Side-chain preferences of a minibinder against a VRR-NUC domain

The target was a VRR-NUC domain-containing protein from the Terrabacteria group, and the sequence used may represent only one of its domains.

Target sequence: MNKETVLQNKIRVGLSDIAVTFRINVGTFKVGDRYISTGVPAGFSDIFGYRRKDGKAFFIEVKTETGRATERQERFIKKMIQNGALAGIARSVEEARRIVNGS

The starting design was a minibinder of 72 residues.

Starting sequence: MFKKFLFSLYRILKKKIKKKGDEEELKILEELFEEIKKSGPPELSSILIKAIQFFFKVFGFGGVTVDIEEDE

Backbone model:
């Protein structure tokens, strides 16, 4: 696994007491006689879910120490904040927890 | 329960759609909200997928079918 994926997994575990996270499955599936490909839209956040205490949605873009969010990723995060969601860029479990807690 | 999550998505979507002024999107959103209110756990999984795909449309993401599950 690459460093970003390792960090994403650590964040998912580190949020588990205060949040439920979702995973978007990527693959090709047969439904009836058709094939359907699933994916994550470009610019959508790495981790999303809801806070356990009130169900409030959150969207977190994960970056390693040296990683940079793309313009599209930053725009999505800003749009989520503007529309009342918890959102941000996290480089550690502590940062991710701060986003979910709303501080 | 992720029903609270669906209501949170509803509030985010409503705020965005009202800024856009898109009456057709607002109608679709309110129909989705009624589905969420009257649904139990078996229906909520399919409603989640419908809600996320609508969310992507409203926020201008295109072109993918999503398959989503809880991590726990």

The target site comprised a hydrophobic surface around Phe22, Phe44 and Phe48, an exposed strand edge from Thr21 to Asn25, and a helix bearing Phe76, Lys79, Met80 and Asn83. The binder laid its first and third helices against this site and paired its C-terminal strand with the exposed edge. All structures and changes in binding described here were computed, and none was measured. Each variant was made from, and compared with, the best design at that point, termed the incumbent.

1. K15T shortened a lysine in the binder's first helix that rested against target Asn83. The substitution was predicted to be tolerated, and the starting design remained the incumbent. Threonine still reached Asn83, as now did binder Ile12, suggesting that the lysine's length and charge contributed little.

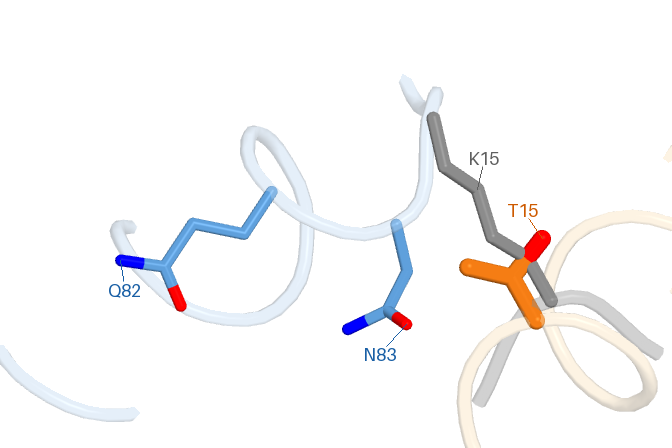
K15T is shown near target Gln82 and Asn83, with the old side chain in gray, the new one in orange and target residues in blue. The close-ups each come from a single predicted structure, whose polar contacts are dashed; the text follows the consensus of the predictions, so the two can differ.

2. K4A truncated another first-helix lysine, which only grazed target Asp54 and Gly55. Predicted affinity was essentially unchanged, and the variant was set aside. Alanine made the same glancing approach, so the lysine probably gained little from the nearby aspartate.

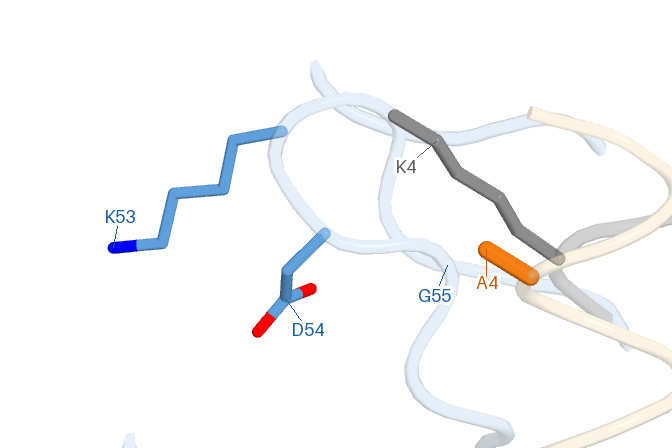
K4A is shown with target Lys53, Asp54 and Gly55.

3. K16E/I68L altered the binder's first helix and its strand. Lys16 had hydrogen-bonded through its backbone to target Asn83, while Ile68 had lain against target Phe22, Ile24 and Phe48. The pair was predicted to be advantageous and became the incumbent. Glu16 formed a salt bridge with target Lys79 and a hydrogen bond with Asn83, while Leu68 retained Phe22 and Phe48. Binder Ile52 also gained contact with target Phe48. Replacing a positive charge with a negative one beside Lys79 plausibly helped, although this variant could not separate the two substitutions.

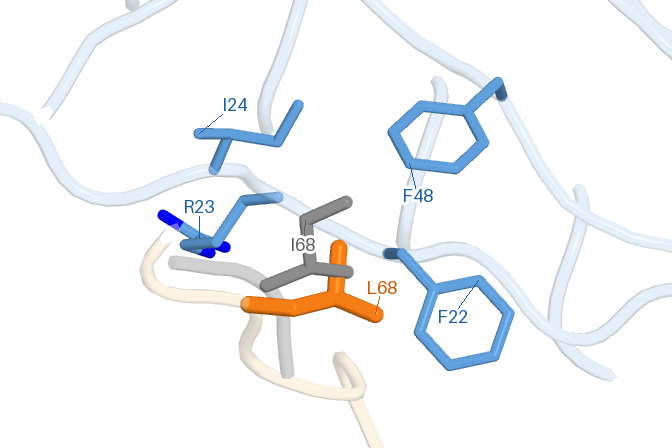
I68L is shown among target Phe22, Arg23, Ile24 and Phe48.

4. I52M placed a longer, more flexible side chain in the binder's third helix, where isoleucine touched target Phe48. The modelled interaction was about as strong as before, and Ile52 stayed. Methionine additionally reached target Phe44, but the backbone hydrogen bond from binder Thr65 to target Gly39 was lost, so gains and losses may have cancelled.

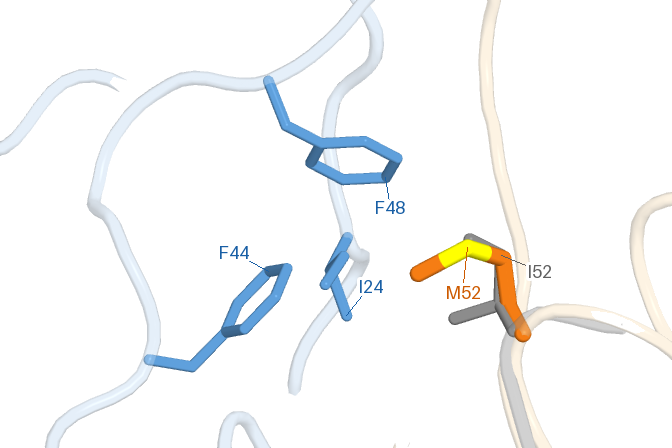
I52M is shown with target Ile24, Phe44 and Phe48.

5. E70Y replaced a glutamate in the binder strand that lay across target Val20 and Phe22. By the score, the variant was level with the incumbent, and it was not kept. Tyrosine covered the same residues, while neighbouring binder Asp71 lost some packing. An aromatic ring evidently offered no net benefit on this hydrophobic patch.

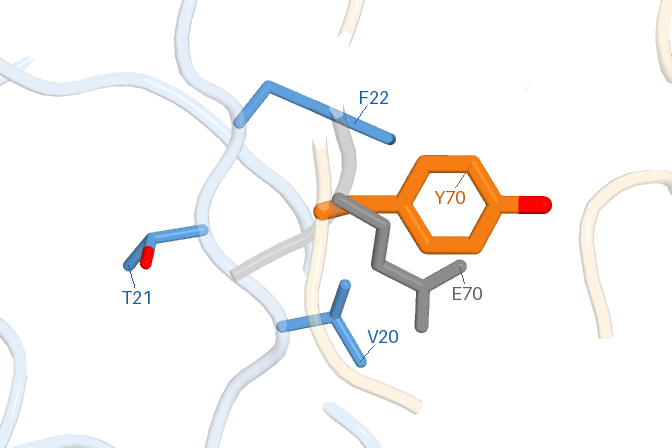
E70Y is shown beside target Val20, Thr21 and Phe22.

6. T65I removed a hydroxyl from the loop preceding the binder strand, where threonine touched target Thr38 and shared a backbone hydrogen bond with Gly39. The change was predicted to be neutral, leaving the incumbent in place. Isoleucine contacted target Ile36 instead and preserved the hydrogen bond, as might be expected of a main-chain interaction.

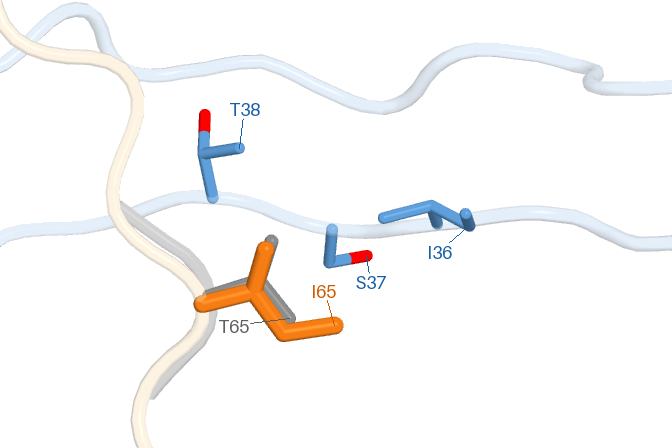
T65I is shown near target Ile36, Ser37 and Thr38.

7. F5L/K15N/D71M changed both ends of the binder. Phe5 had sat against target Phe22, Gly49, Tyr50 and Ala57, and Lys15 against Asn83; Asp71 had formed salt bridges with target Arg12 and Arg23 and hydrogen bonds with Thr21. The variant was predicted to bind more weakly and was discarded. Leu5 no longer reached Gly49, Asn15 hydrogen-bonded to the Asn83 backbone, and Met71 exchanged the salt bridges for packing while keeping the backbone bond to Thr21. Binder Val64 and Thr65 also lost contacts. The smaller side chain at position 5 may have been costly, but no single cause could be assigned.

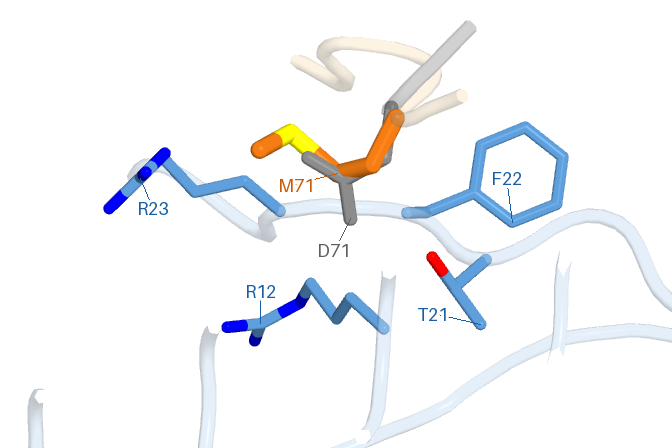
D71M is shown with target Arg12, Thr21, Phe22 and Arg23.

8. F56L/E69D reduced the size of two binder residues. Phe56, in the third helix, had contacted target Ile24, Pro41 and Phe44, while Glu69, in the strand, had paired with the backbone of target Arg23 and hydrogen-bonded to Asn25. Together the substitutions were predicted to be tolerated, and neither was carried forward from this variant. Leu56 kept Ile24 and Phe44, and Asp69 traded the Asn25 bond for salt bridges with Arg12 and Arg23. Either both changes mattered little or their effects offset one another.

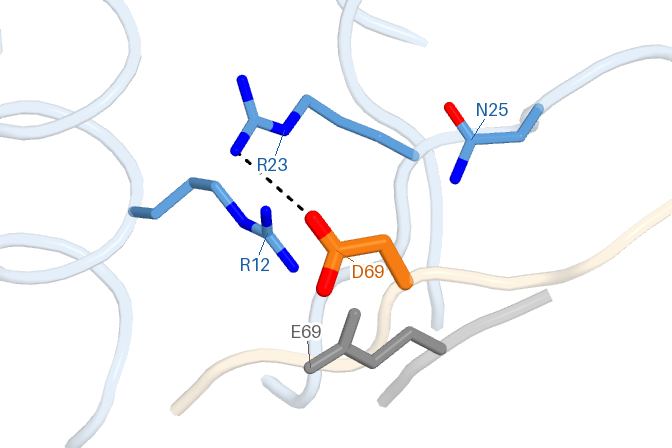
E69D is shown with target Arg12, Arg23 and Asn25.

9. K15L/E16F/F59Y altered the binder residues facing the target helix. Lys15 had touched target Asn83, Glu16 had engaged Lys79 and Asn83, and Phe59, in the third helix, had leaned on Lys79 and Met80. The combination was predicted to be severely damaging and was rejected. The binder could no longer be placed reliably on the target, so new contacts could not be interpreted. Loss of the Glu16 salt bridge and a hydroxyl introduced near Met80 were both possible causes.

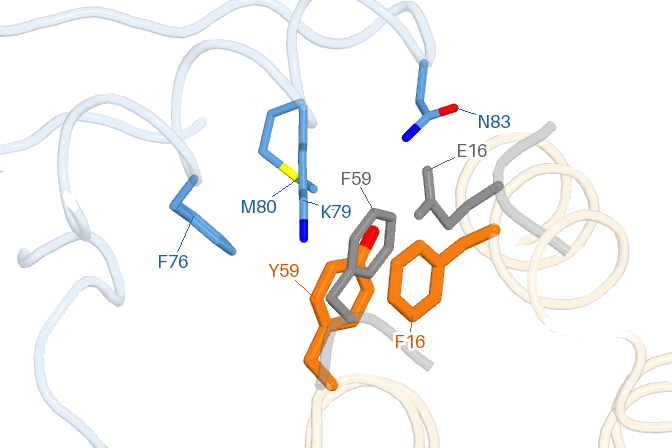
F59Y and E16F are shown with target Phe76, Lys79, Met80 and Asn83.

10. S8D/E16L moved a negative charge along the binder's first helix. Ser8 had nestled against target Lys56 and hydrogen-bonded to the Ala57 backbone, and Glu16 had paired with target Lys79. Predicted affinity was far lower, and the incumbent stood. Again the modelled binding arrangement was too uncertain to read. Aspartate would be ill suited to replace a small hydroxyl lying close to the target backbone, and leucine could not sustain the salt bridge; either might have been responsible.

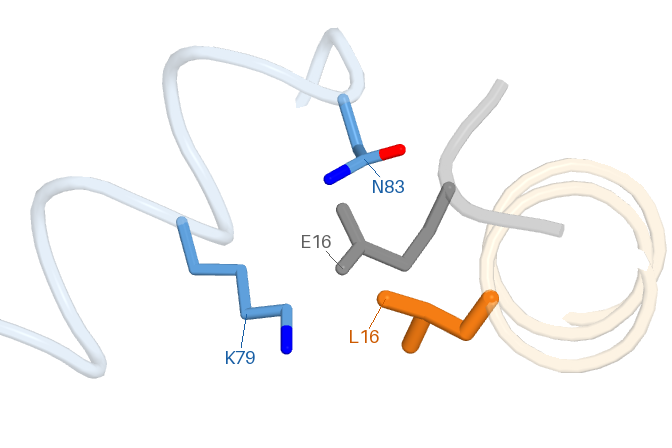
E16L is shown beside target Lys79 and Asn83.

11. K19I/F59I introduced isoleucine at binder Lys19, which hydrogen-bonded to target Asn83, and at binder Phe59, which touched target Lys79 and Met80. The modelled interaction became much weaker, and the variant was dropped. Ile19 had no persistent partner, whereas Ile59 contacted Phe76, Lys79 and Met80. Binder Phe55 and Phe56 lost target Phe44 and Pro41, respectively. The missing hydrogen bond, or a β-branched residue disturbing the packing of the third helix, could have accounted for the decline.

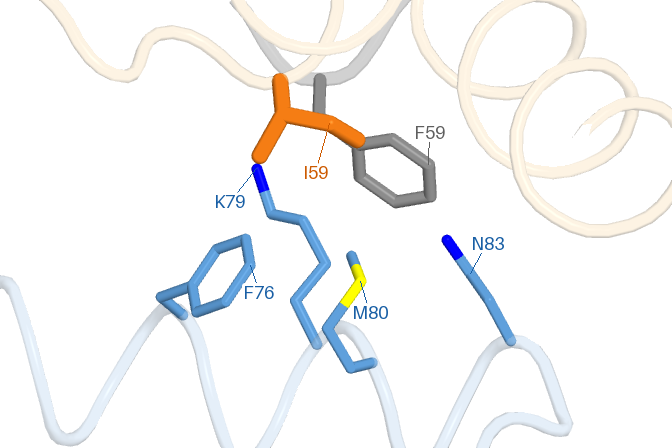
F59I is shown with target Phe76, Lys79, Met80 and Asn83.

12. F56Y added a hydroxyl to the binder ring that contacted target Ile24, Pro41 and Phe44. The variant was inferior by the score and was not adopted. Tyrosine retained Ile24 and Phe44 but lost Pro41, and binder Glu16 packed less closely against target Lys79. The hydrophobic pocket probably accommodated a longer, more polar side chain poorly.

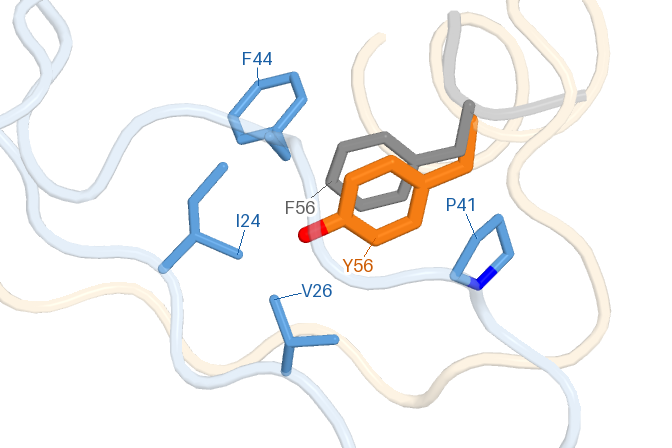
F56Y is shown among target Ile24, Val26, Pro41 and Phe44.

13. E70M/D71F/E72Q removed the binder's three terminal acidic side chains. Glu70 had lain on target Val20 and Phe22, Asp71 had bonded to Arg12, Arg23 and Thr21, and Glu72 had formed a salt bridge with Arg52. This variant was predicted to bind more tightly and became the incumbent. Met70 covered Val20 and Phe22, Gln72 touched Val20, and Phe71 settled against target Arg12, Val13 and Ser16 while keeping the backbone bond to Thr21. Binder Glu69 gained a salt bridge with Arg23. Burial of nonpolar surface apparently outweighed the lost, probably solvent-exposed, charge pairs, although individual contributions were unresolved.

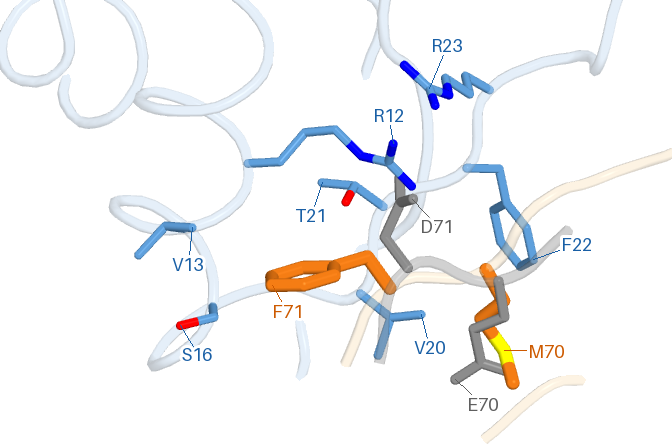
D71F and E70M are shown with target Arg12, Val13, Ser16, Val20, Thr21, Phe22 and Arg23.

14. F56L was next made alone, replacing the binder ring that still touched target Ile24, Pro41 and Phe44. Predicted affinity was higher, and this design became the incumbent. Leucine held Ile24 and Phe44, gave up Pro41 and gained no partner, so the contacts did not explain the improvement. A smaller side chain may simply have fitted with less strain. The neutral result in variant 8 could have reflected either the accompanying E69D or the different C-terminus.

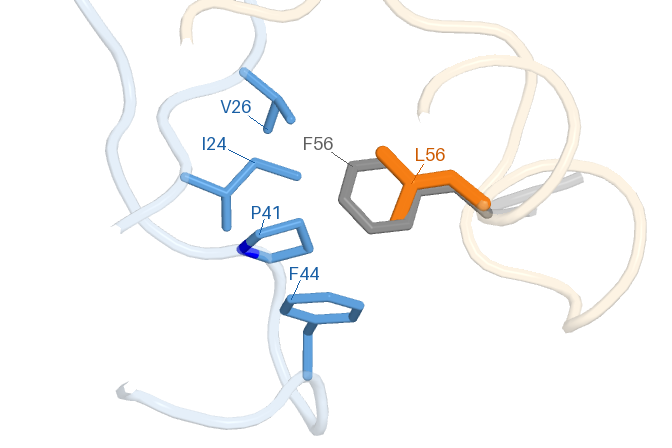
F56L is shown among target Ile24, Val26, Pro41 and Phe44.

15. D67T removed a charge from a binder strand residue whose backbone paired with target Asn25. The substitution was predicted to be tolerated but was not retained. Threonine made the same backbone hydrogen bond, suggesting that the main chain did most of the work here.

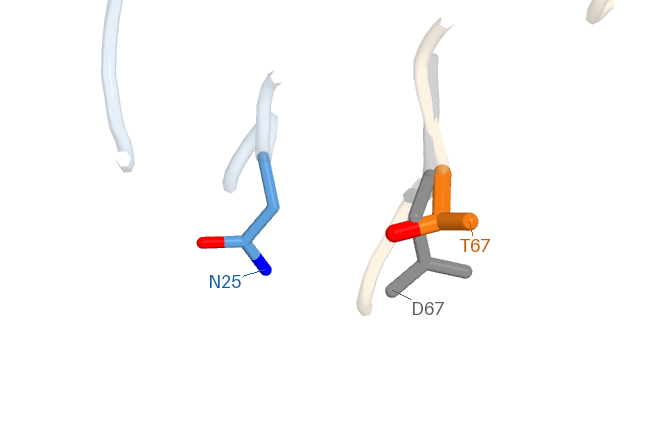
D67T is shown opposite target Asn25.

16. L68I restored the starting residue in the binder strand, where leucine now contacted target Phe22, Ile24 and Phe48. The modelled interaction got weaker, so Leu68 remained. Isoleucine touched only Phe22, and new contacts from binder Met1 did not compensate. Leucine branches farther from the backbone and probably reached deeper into this hydrophobic cluster, which suggested that I68L had contributed to the gain in variant 3.

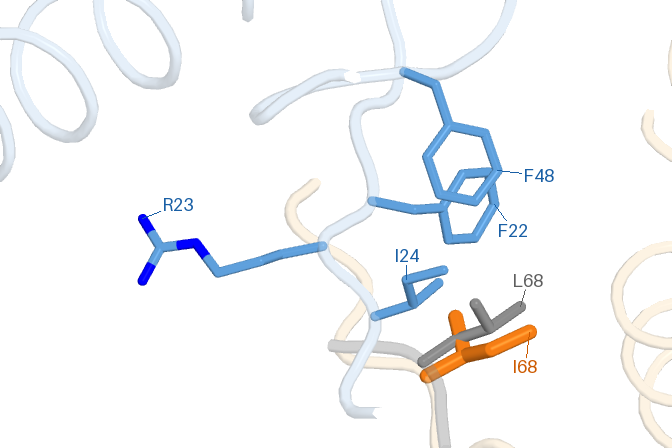
L68I is shown with target Phe22, Arg23, Ile24 and Phe48.

17. I52M was repeated, now alongside Leu56, with binder Ile52 still resting on target Phe48. Predicted affinity again changed little, and the incumbent was kept. Methionine extended to target Ile24 and Phe44, but binder Glu69 exchanged its salt bridges with target Arg12 and Arg23 for a hydrogen bond to Asn25. As before, wider packing seemed to be balanced by losses elsewhere.

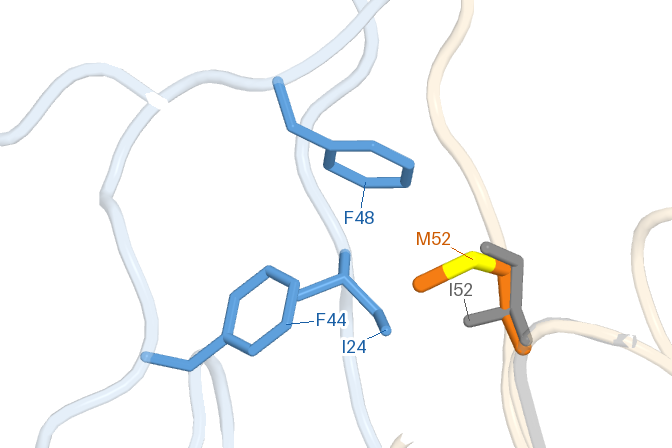
I52M is shown beside target Ile24, Phe44 and Phe48.

18. L56W placed a large indole ring where the binder's leucine touched target Ile24 and Phe44. It was predicted to be damaging and was discarded. Tryptophan recovered Pro41, but binder Val64 lost contact with target Val26. Taken with the results for phenylalanine and tyrosine, this pointed to a pocket with limited room, in which reaching Pro41 mattered less than fit.

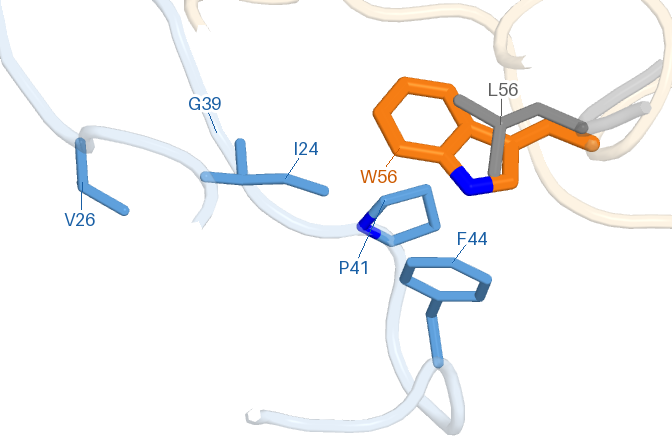
L56W is shown with target Ile24, Val26, Gly39, Pro41 and Phe44.

19. M1N/K27A/D67T changed binder Met1, which touched target Tyr50; Lys27, a second-helix residue with no lasting target contact; and Asp67, which paired with target Asn25. The variant was indistinguishable from the incumbent by the score and did not replace it. Asn1 kept Tyr50 and added a hydrogen bond to the target Arg52 backbone, Ala27 stayed clear of the interface, and Thr67 preserved the strand pairing. Binder Glu69 lost its bonds to target Arg12, perhaps offsetting any gain.

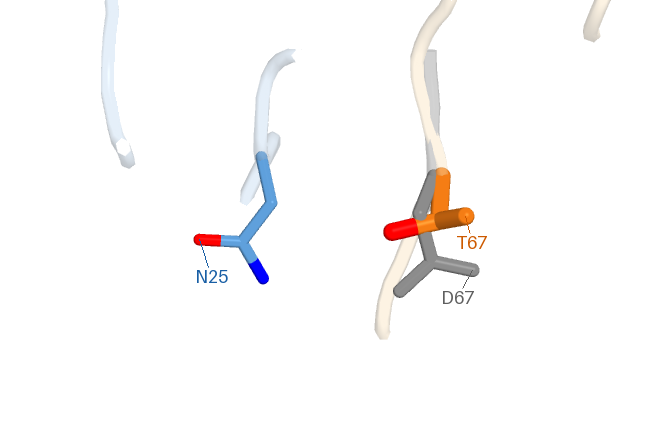
D67T is shown next to target Asn25.

The best design overall was variant 14, which carried K16E/F56L/I68L/E70M/D71F/E72Q. It was far superior to the starting design by the score, and its interface was predicted with confidence.

Final sequence: MFKKFLFSLYRILKKEIKKKGDEEELKILEELFEEIKKSGPPELSSILIKAIQFFLKVFGFGGVTVDLEMFQ

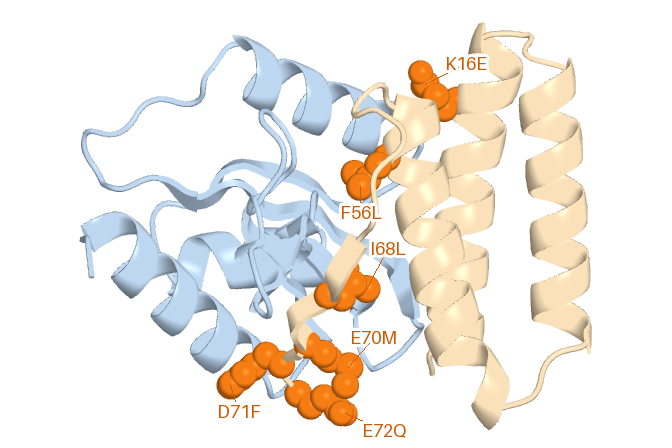
The final complex is shown with the target in pale blue, the binder in pale orange and the side chains that differ from the start as orange spheres.

The predictions favored a hydrophobic interface in which fit counted for more than bulk. Binder Phe5, Leu48, Ile52, Leu56 and Leu68 covered the target surface formed by Phe22, Ile24, Phe44 and Phe48, while binder Phe55, Phe59 and Phe61 gathered around target Phe76. The clearest preferences were for leucine over aromatic residues at position 56 and over isoleucine at position 68. The binder strand maintained backbone pairing with target Thr21, Arg23 and Asn25, and an uncharged end of Met70, Phe71 and Gln72 was favored as a group.

At the polar margin, the predictions favored retaining a small hydroxyl at binder position 8 for the target Ala57 backbone, glutamate at 16 for target Lys79, and lysine at 19 for target Asn83. Hydrophobic replacements at 16 or 19, aspartate at 8 and departures from phenylalanine at 5 or 59 all appeared in designs with lower predicted affinity and are best avoided, although each was tested only in combination. Binder positions 4, 15, 52, 65 and 67 accepted the single substitutions tried with little predicted effect.